# Substitutions in a nanobody designed against YtxJ

The target was the bacillithiol system redox-active protein YtxJ from a Flavobacteriales bacterium.

Target sequence: MNWQALNDTGQLEKIKTSSNNPDFLGILIFKHSTRCATSAMVLERLERGWSYSDSQLPVYFLDLLCFPSVSDEIASVFGVQHESPQVLVIKDGICVYTDSHTAISVKRLTDSIQSDNK

Starting nanobody, numbered sequentially along the chain: DVQLQESGGGLVQAGGSLRLSCAASGSVSSFYLMGWWRQAPGKEREFVARITNGGTTQLADSVKGRFTISIDSAENTLALQMNRLKPEDTAVYYCFALERRRYWGQGTQVTVSS

Modelled complex:
């Protein structure tokens, strides 16, 4: 996985726009706290099981401790209440999948992406 | 899995009103958001309206002031009140909901005659 840093609210408009690209299955946003063992476990789980390329599914990493205002803007823009850790998949300018805490898994994310892209 | 069923579509004269409903198999309070998209013949599906579980609404510019989106918790339904309908509003209207993933209804036809 080639994580792109998500550290500025201006990037959210770029993510929304690029999520309309038909070559993408979606765009992943991952919210992570460096002081949270659950976040570290989920990060390792995602990296271990990930099979998508950057040309299929770009991935963004948000450090919740450093950039809480970006986290607030994600909840506002996409209408999804904040959780930590949290994944969102953006497609067609909207959130089409979200999951949080220990429930986050590559299988659940993969199944959702495949279902939504039929 | 969540199942969504739309109702209330039909034929109406321009300037008329319709109310669409969407019944969900799960509790509507458990979704992050619900909403409506529509697809006219030969066009891509387009956003109409959404409502979050906190009650915040967003409508497409083309329907602002004419359409209202709401949740009826007692009936466990999403509603779209459509007033001052125009021929341009003719489309299949799809309910959607986001729980963990996005679910779509089957669609209901709305036809606005001039």
């Amino acid at each position: 996985m080639n994580w792109q840093a998500l550290n500025d609210t201006g990037q959210l408009e770029k993510i929304k726009t690029s999520s309309n690209n038909p070559d993408f299955l979606g765009i992943l946003i991952f919210k992570h706290s460096t002081r949270c063992a659950t976040s570290a476990m989920v990060l390792e789980r995602l990296e271990r099981g990930w099979s998508y390329s950057d040309s299929q599914l770009p991935v963004y990493f948000l450090d919740l401790l450093c950039f809480p205002s970006v986290s607030d803007e994600i909840a506002s823009v996409f209408g999804v209440q904040h959780e930590s850790p949290q994944v969102l998949v953006i497609k067609d300018g909207i959130c089409v999948y979200t999951d949080s805490h220990t429930a986050i898994s590559v299988k659940r994310l993969t199944d959702s992406i495949q279902s939504d892209n039929k | 899995d969540v199942q969504l069923q739309e109702s209330g579509g039909g034929l109406v004269q321009a300037g008329g009103s319709l109310r669409l409903s969407c019944a969900a198999s799960g509790s509507v309070s458990s979704f992050y958001l619900m909403g409506w998209w529509r697809q006219a013949p030969g066009k891509e599906r387009e956003f109409v309206a959404r409502i979050t579980n906190g009650g915040t609404t967003q409508l497409a510019d083309s329907v602002k002031g004419r359409f209202t989106i709401s949740i009826d918790s007692a009936e466990n339904t999403l509603a779209l009140q459509m007033n001052r309908l125009k021929p341009e509003d003719t489309a299949v209207y799809y309910c959607f909901a986001l729980e963990r993933r996005r679910y779509w209804g089957q669609g209901t036809q709305v036809t606005v005659s001039s």

All structures and binding changes described here were computed by a model, and none was measured.

## Round 1: R100S/R101Y

Replacing two CDR3 arginines with serine and tyrosine improved predicted binding. Binder Arg100 had sat close to target Arg108, pairing like charges. Ser100 kept the main-chain hydrogen bond to target Thr98 and formed hydrogen bonds with Asp99 and Arg108. Binder Tyr101 gave up its predecessor's hydrogen bond to target Ser115, but lay against Tyr97, Arg108, Asp111 and Ser112 and bonded to the Arg108 backbone. Less repulsion and more packing may both have helped. This design became the incumbent.

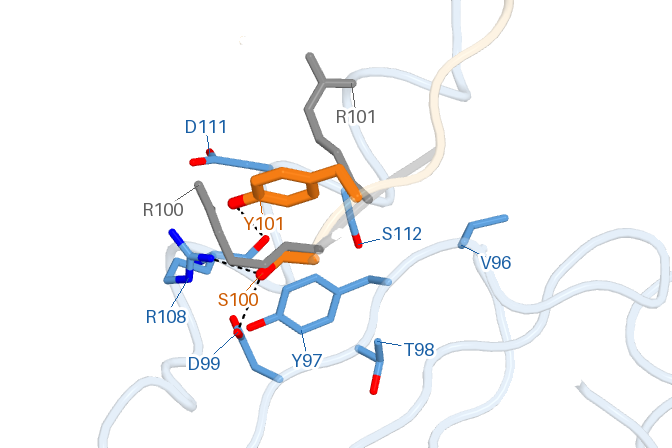
R100S/R101Y near target Tyr97, Asp99 and Arg108, with old side chains gray, new ones orange and target residues blue. In every panel, a dashed line is a polar contact in that particular model; some don't hold up in repeat predictions, and the text doesn't count them.

## Round 2: Y32A

Cutting Tyr32 in CDR1 down to alanine caused a large predicted loss. The ring had rested against target Val80, Gln81 and Thr98, and without it the nanobody could not be placed reliably. A methyl group was probably too small to span that patch.

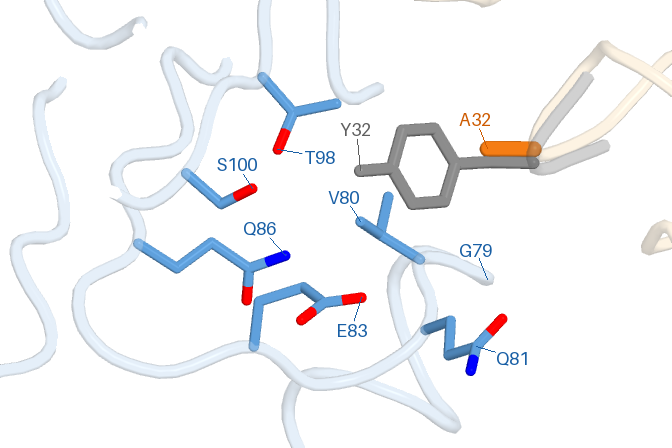
Y32A beside target Val80, Gln81 and Thr98.

## Round 3: Y32M/T52D

With methionine at CDR1 position 32 and aspartate at CDR2 position 52, predicted binding was greatly reduced. No dependable pose emerged. The pair removed the binder's Tyr32 ring and put a charge where its Thr52 had touched target Gly79, so either change could have been responsible.

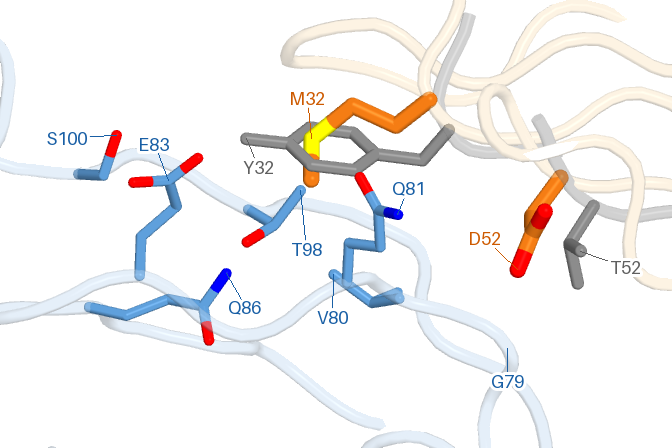
Y32M/T52D with target Gly79, Val80, Gln81 and Thr98.

## Round 4: L33N

Changing Leu33 in CDR1 to asparagine gave a predicted gain. Leucine had simply leaned on target Gly79, whereas asparagine hydrogen-bonded to the backbone of Phe78 and Gly79. Binder Arg50 lost its own bond to the target Phe78 backbone, but a small amide apparently suited this accessible main chain better than a hydrocarbon did. The substitution was carried forward.

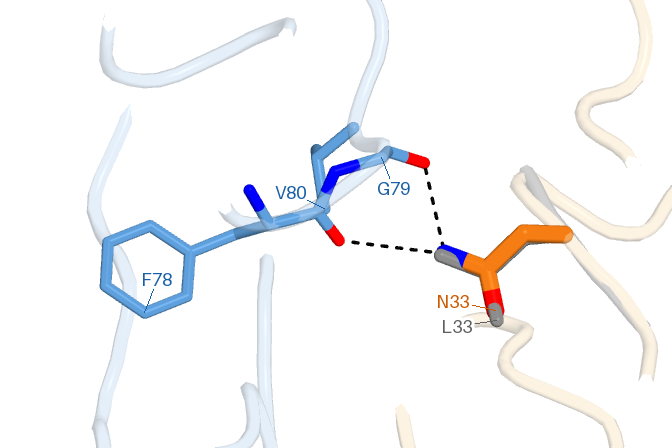
L33N next to target Phe78, Gly79 and Val80.

## Round 5: L98N/Y101D

The predicted effect of placing asparagine at 98 and aspartate at 101, both in CDR3, was strongly negative. In the incumbent, Leu98 had contacted target Cys95 and Thr98, while Tyr101 had covered target Tyr97, Asp111 and Ser112. The variant could not be docked with confidence. Lost nonpolar packing was a plausible cause, as was a new negative charge near target Asp111.

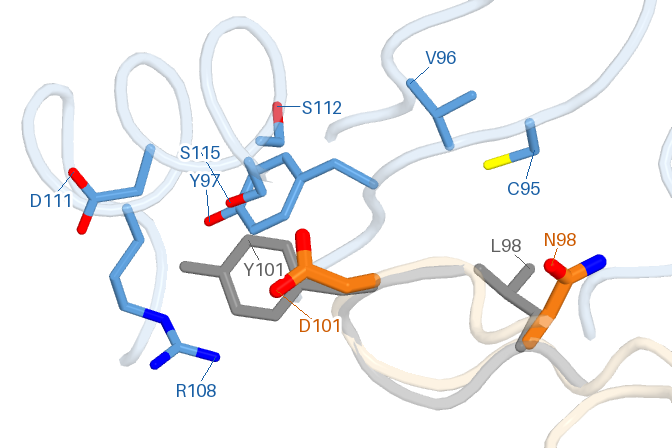
L98N/Y101D laid onto the earlier design's pose, with target Cys95, Tyr97, Asp111 and Ser112.

## Round 6: N53W

Tryptophan in place of CDR2 Asn53 sharply reduced predicted binding. The asparagine had hydrogen-bonded to target Gln81, and the indole found no lasting contact in return. The added bulk seemingly could not make up for a well-placed polar group.

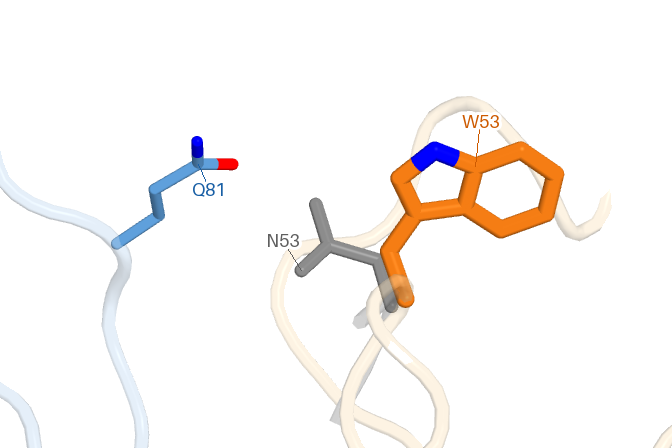
N53W beside target Gln81.

## Round 7: Y32V

A large predicted loss followed the substitution of valine for binder Tyr32. Valine still reached target Val80 but no longer Gln81 or Thr98, and binder Asn53 also lost its hydrogen bond to target Gln81. This suggested that position 32 needed reach more than hydrophobicity alone, and that shortening it could unsettle a neighboring loop's contact.

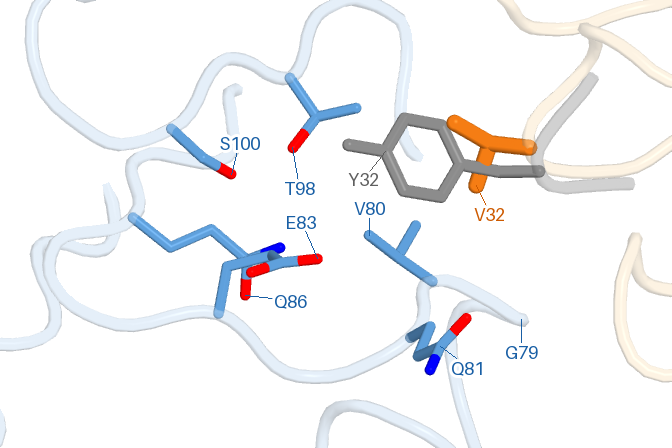
Y32V with target Val80, Gln81 and Thr98.

## Round 8: Y101N

Predicted binding fell steeply when CDR3 Tyr101 became asparagine. The short amide only grazed target Val96, Tyr97 and Ser112, where the ring had packed against Tyr97, Asp111 and Ser112 and bonded to the Arg108 backbone. Packing and hydrogen bond disappeared together, so this round could not separate their contributions.

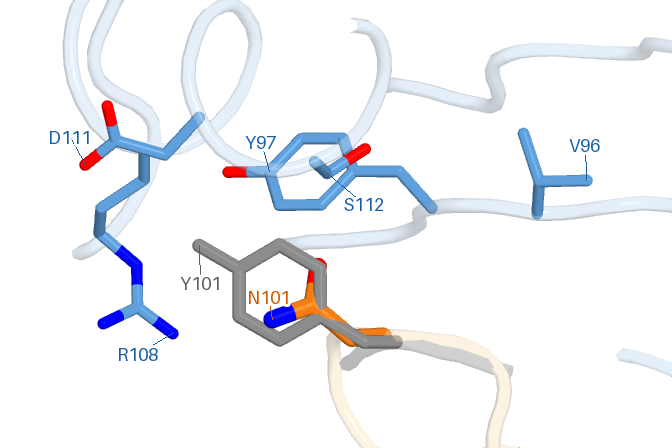
Y101N among target Val96, Tyr97, Arg108 and Ser112.

## Round 9: Y103E

Glutamate in place of Tyr103, at the end of CDR3, had a strongly negative predicted effect. The tyrosine had lain against Lys118, the last residue of the target sequence. An acid might seem a natural partner for lysine, yet the variant had no trustworthy pose. The ring may also have supported the shape of CDR3, though the contacts left the cause open.

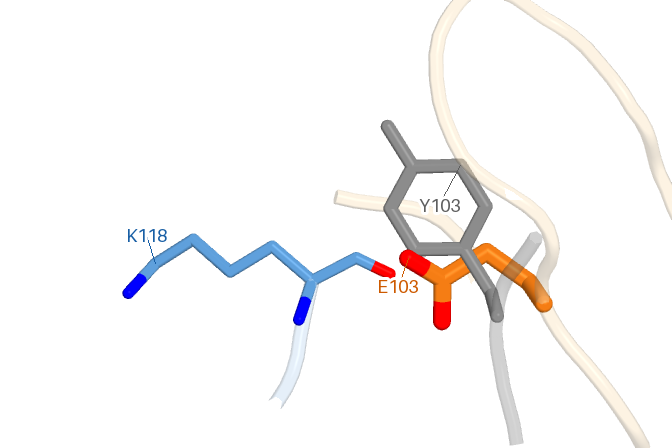
Y103E near target Lys118.

## Round 10: Y101F

Swapping binder Tyr101 for phenylalanine left predicted binding essentially unchanged. The ring still met target Tyr97, Asp111 and Ser112, while the hydrogen bond to the Arg108 backbone vanished with the hydroxyl. Ring packing therefore appeared to supply most of this position's value. The incumbent kept its tyrosine.

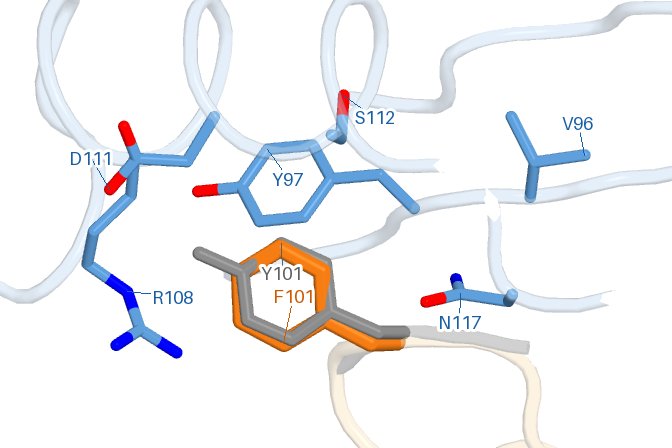
Y101F with target Tyr97, Arg108, Asp111 and Ser112.

## Round 11: Y101V

Valine at the same CDR3 position produced a large predicted loss. Of the tyrosine's partners, only target Ser112 stayed in contact. Although nonpolar like phenylalanine, valine was probably too short to bridge the target's Tyr97 strand and the helix bearing Asp111 and Ser112.

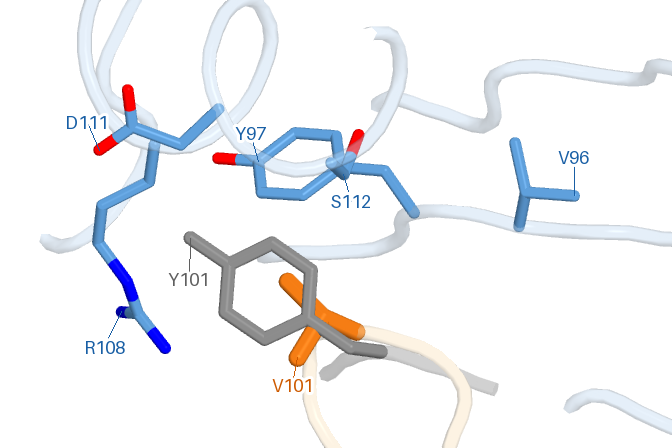
Y101V alongside target Tyr97, Asp111 and Ser112.

## Round 12: R102L

The predicted effect of changing CDR3 Arg102 to leucine was positive. Leucine preserved the packing and main-chain hydrogen bond with target Val96, while losing contact with Ile94. The arginine's salt bridge to target Asp116, seen in the starting design, was already absent in the incumbent. No new contact explained the gain, but removing an unpaired charge from a nonpolar patch may have helped. The variant took over as the incumbent.

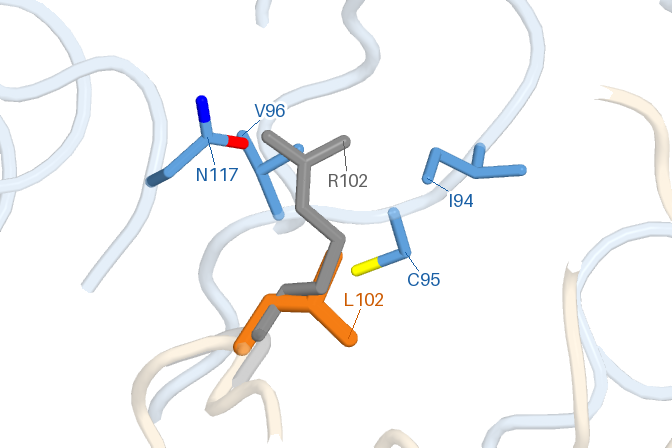
R102L beside target Ile94, Cys95 and Val96.

## Round 13: Y101P/L102Q

Proline at 101 and glutamine at 102 in CDR3 greatly reduced predicted binding. The nanobody's placement became uncertain. Proline removed the aromatic ring and could have distorted the backbone that paired with target Val96 and Thr98, while glutamine put a polar group where leucine had met Val96. Their effects could not be separated.

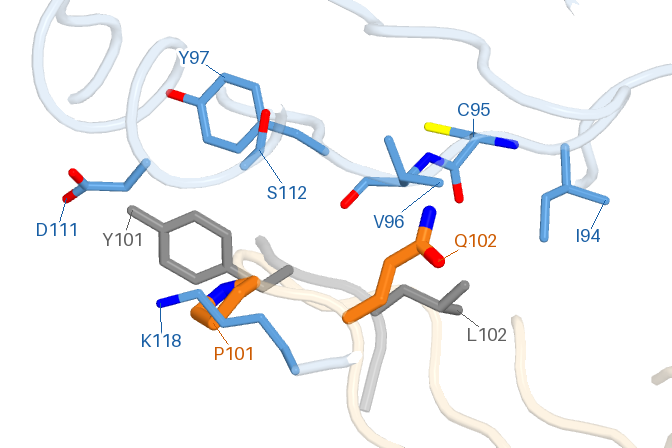
Y101P/L102Q superposed on the earlier design's pose, with target Val96, Tyr97, Asp111 and Ser112.

## Round 14: Q58E

Converting Gln58 in CDR2 to glutamate had a roughly neutral predicted effect. Neither side chain engaged the target consistently, which probably explained why the added charge mattered so little. The substitution was not adopted.

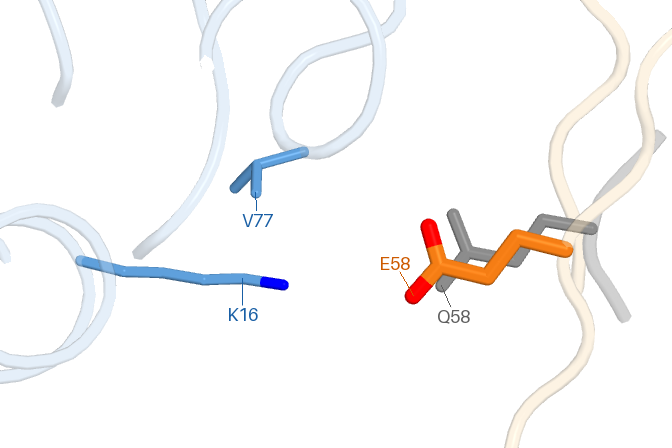
Q58E shown with target Lys16 and Val77.

## Round 15: Y101L

Predicted binding was reduced when leucine replaced binder Tyr101. Leucine held on to target Tyr97 and Ser112 but lost Asp111 and the bond to the Arg108 backbone. The penalty was milder than for valine or asparagine, consistent with a site that rewarded broad coverage, best supplied by a flat ring.

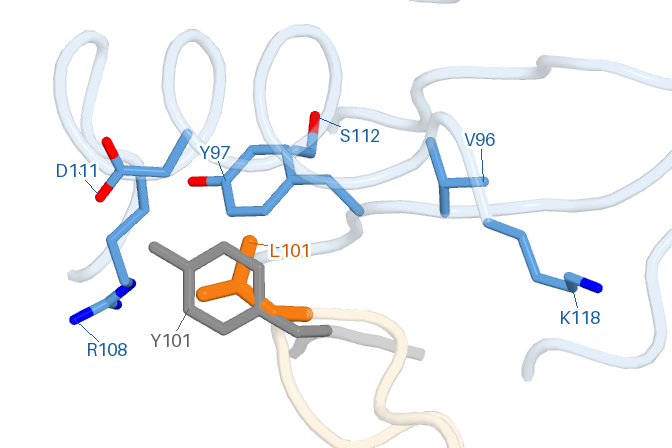
Y101L among target Tyr97, Arg108, Asp111 and Ser112.

## Round 16: Y32Q/E99R

Glutamine at CDR1 position 32, together with arginine at CDR3 position 99, left predicted binding about the same. Binder Gln32 touched target Val80 and hydrogen-bonded to the Gln81 backbone. That bond may have offset the loss of its packing against target Thr98 and of binder Asn53's bond to target Gln81. Binder residue 99 only brushed target Thr98 before and after, although compensation from its charge reversal could not be excluded. The incumbent stayed.

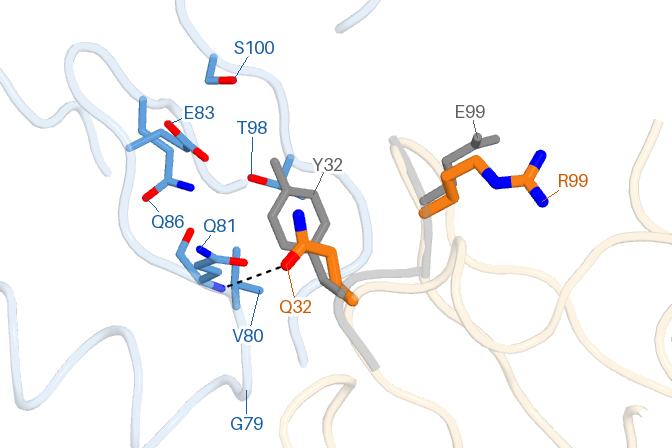
Y32Q/E99R near target Val80, Gln81 and Thr98.

## Round 17: L102F

Enlarging CDR3 Leu102 to phenylalanine brought a large predicted loss. The contacts did not explain it: the residue kept its packing and main-chain bond with target Val96 and even added Ile94. The rigid ring may have fitted poorly beside the paired strands, a reminder that touching more residues need not improve a design.

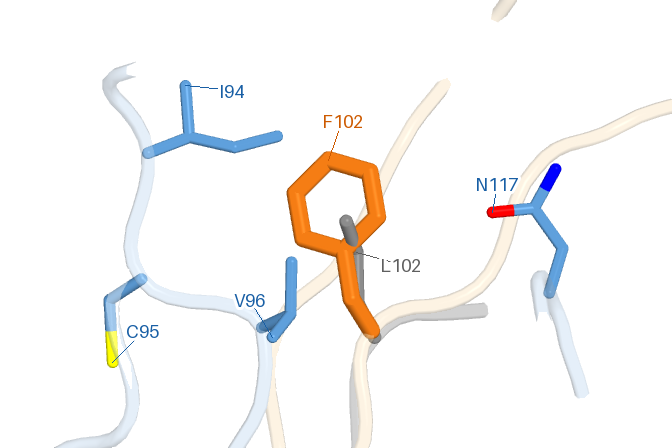
L102F with target Ile94, Cys95 and Val96.

## Round 18: Y32F/T52R

Combining phenylalanine at CDR1 position 32 with arginine at CDR2 position 52 had a strongly negative predicted effect. The model found no convincing arrangement of the complex. Arginine may have been too bulky where threonine had met target Gly79, or the tyrosine hydroxyl may have mattered near target Gln81. As in round 3, neither substitution was isolated.

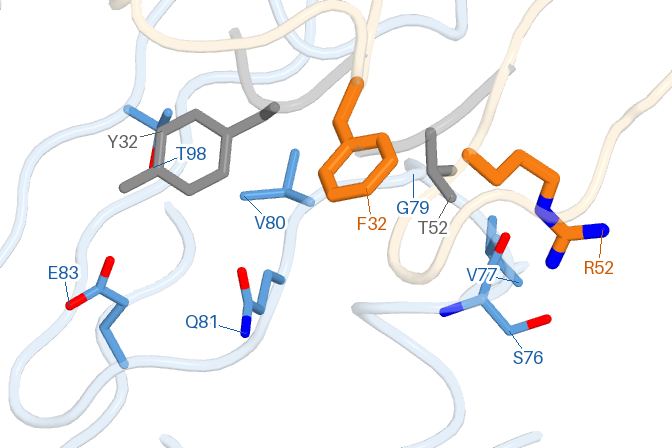
Y32F/T52R laid onto the earlier design's pose, with target Gly79, Val80 and Gln81.

## Round 19: R50K/L102V

Lysine for CDR2 Arg50 and valine for CDR3 Leu102 greatly reduced predicted binding. The arginine had hydrogen-bonded to the backbone of target Ser76 and Val77, whereas lysine merely skimmed Val77, Phe78 and Gly79. Binder Val102 retained the contacts with target Val96, but binder Leu98 lost touch with target Thr98. Losing the guanidinium's hydrogen bonds was a likely cause, though valine may have contributed.

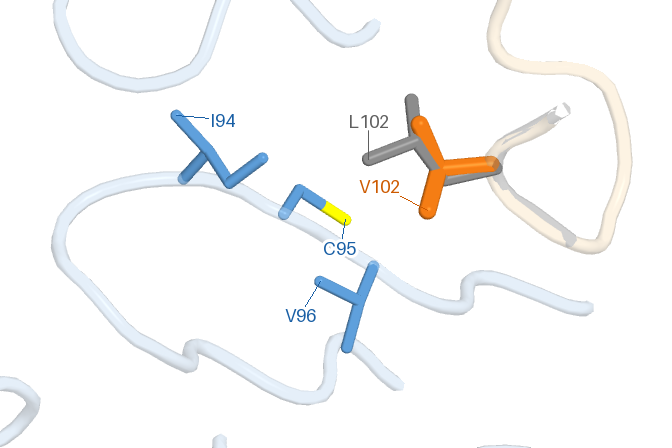
L102V beside target Ile94, Cys95 and Val96.

## The final design: L33N/R100S/R101Y/R102L

The incumbent from round 12 was the best design overall. Its predicted binding was greatly improved over the start, and its interface was modelled with moderate confidence.

Final sequence: DVQLQESGGGLVQAGGSLRLSCAASGSVSSFYNMGWWRQAPGKEREFVARITNGGTTQLADSVKGRFTISIDSAENTLALQMNRLKPEDTAVYYCFALESYLYWGQGTQVTVSS

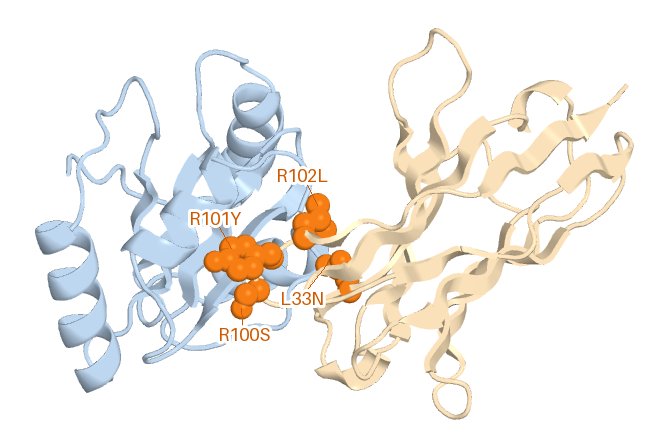
The whole final complex, with the target pale blue, the binder pale orange and side chains that differ from the start as orange spheres.

## What this target wanted from a binder

The predictions favored a CDR3 that paired its backbone with target Val96 and Thr98 through binder positions 102 and 100. At 100, a small polar serine bonded to target Asp99 and Arg108, although its benefit was seen only together with Tyr101. Position 101 called for an aromatic ring, tyrosine or phenylalanine, across target Tyr97, Asp111 and Ser112. At 102, leucine did better than arginine or phenylalanine. Binder Leu98 and framework Trp37 added packing along the same target strand, but neither was tested alone.

Around target residues 76 to 81, the predictions favored hydrogen bonding, from binder Asn33 and Arg50 to the target backbone and from binder Asn53 to target Gln81. Binder position 32 appeared to need enough reach to engage both target Val80 and Gln81. Tyrosine provided it, and glutamine was tolerated alongside E99R.

The choices to avoid, on these predictions, were short side chains at 32, nonaromatic ones at 101, tryptophan at 53, phenylalanine at 102, glutamate at 103 and probably a positive charge beside target Arg108. Charged residues at 52 and lysine at 50 also warranted caution, though they appeared only in paired substitutions.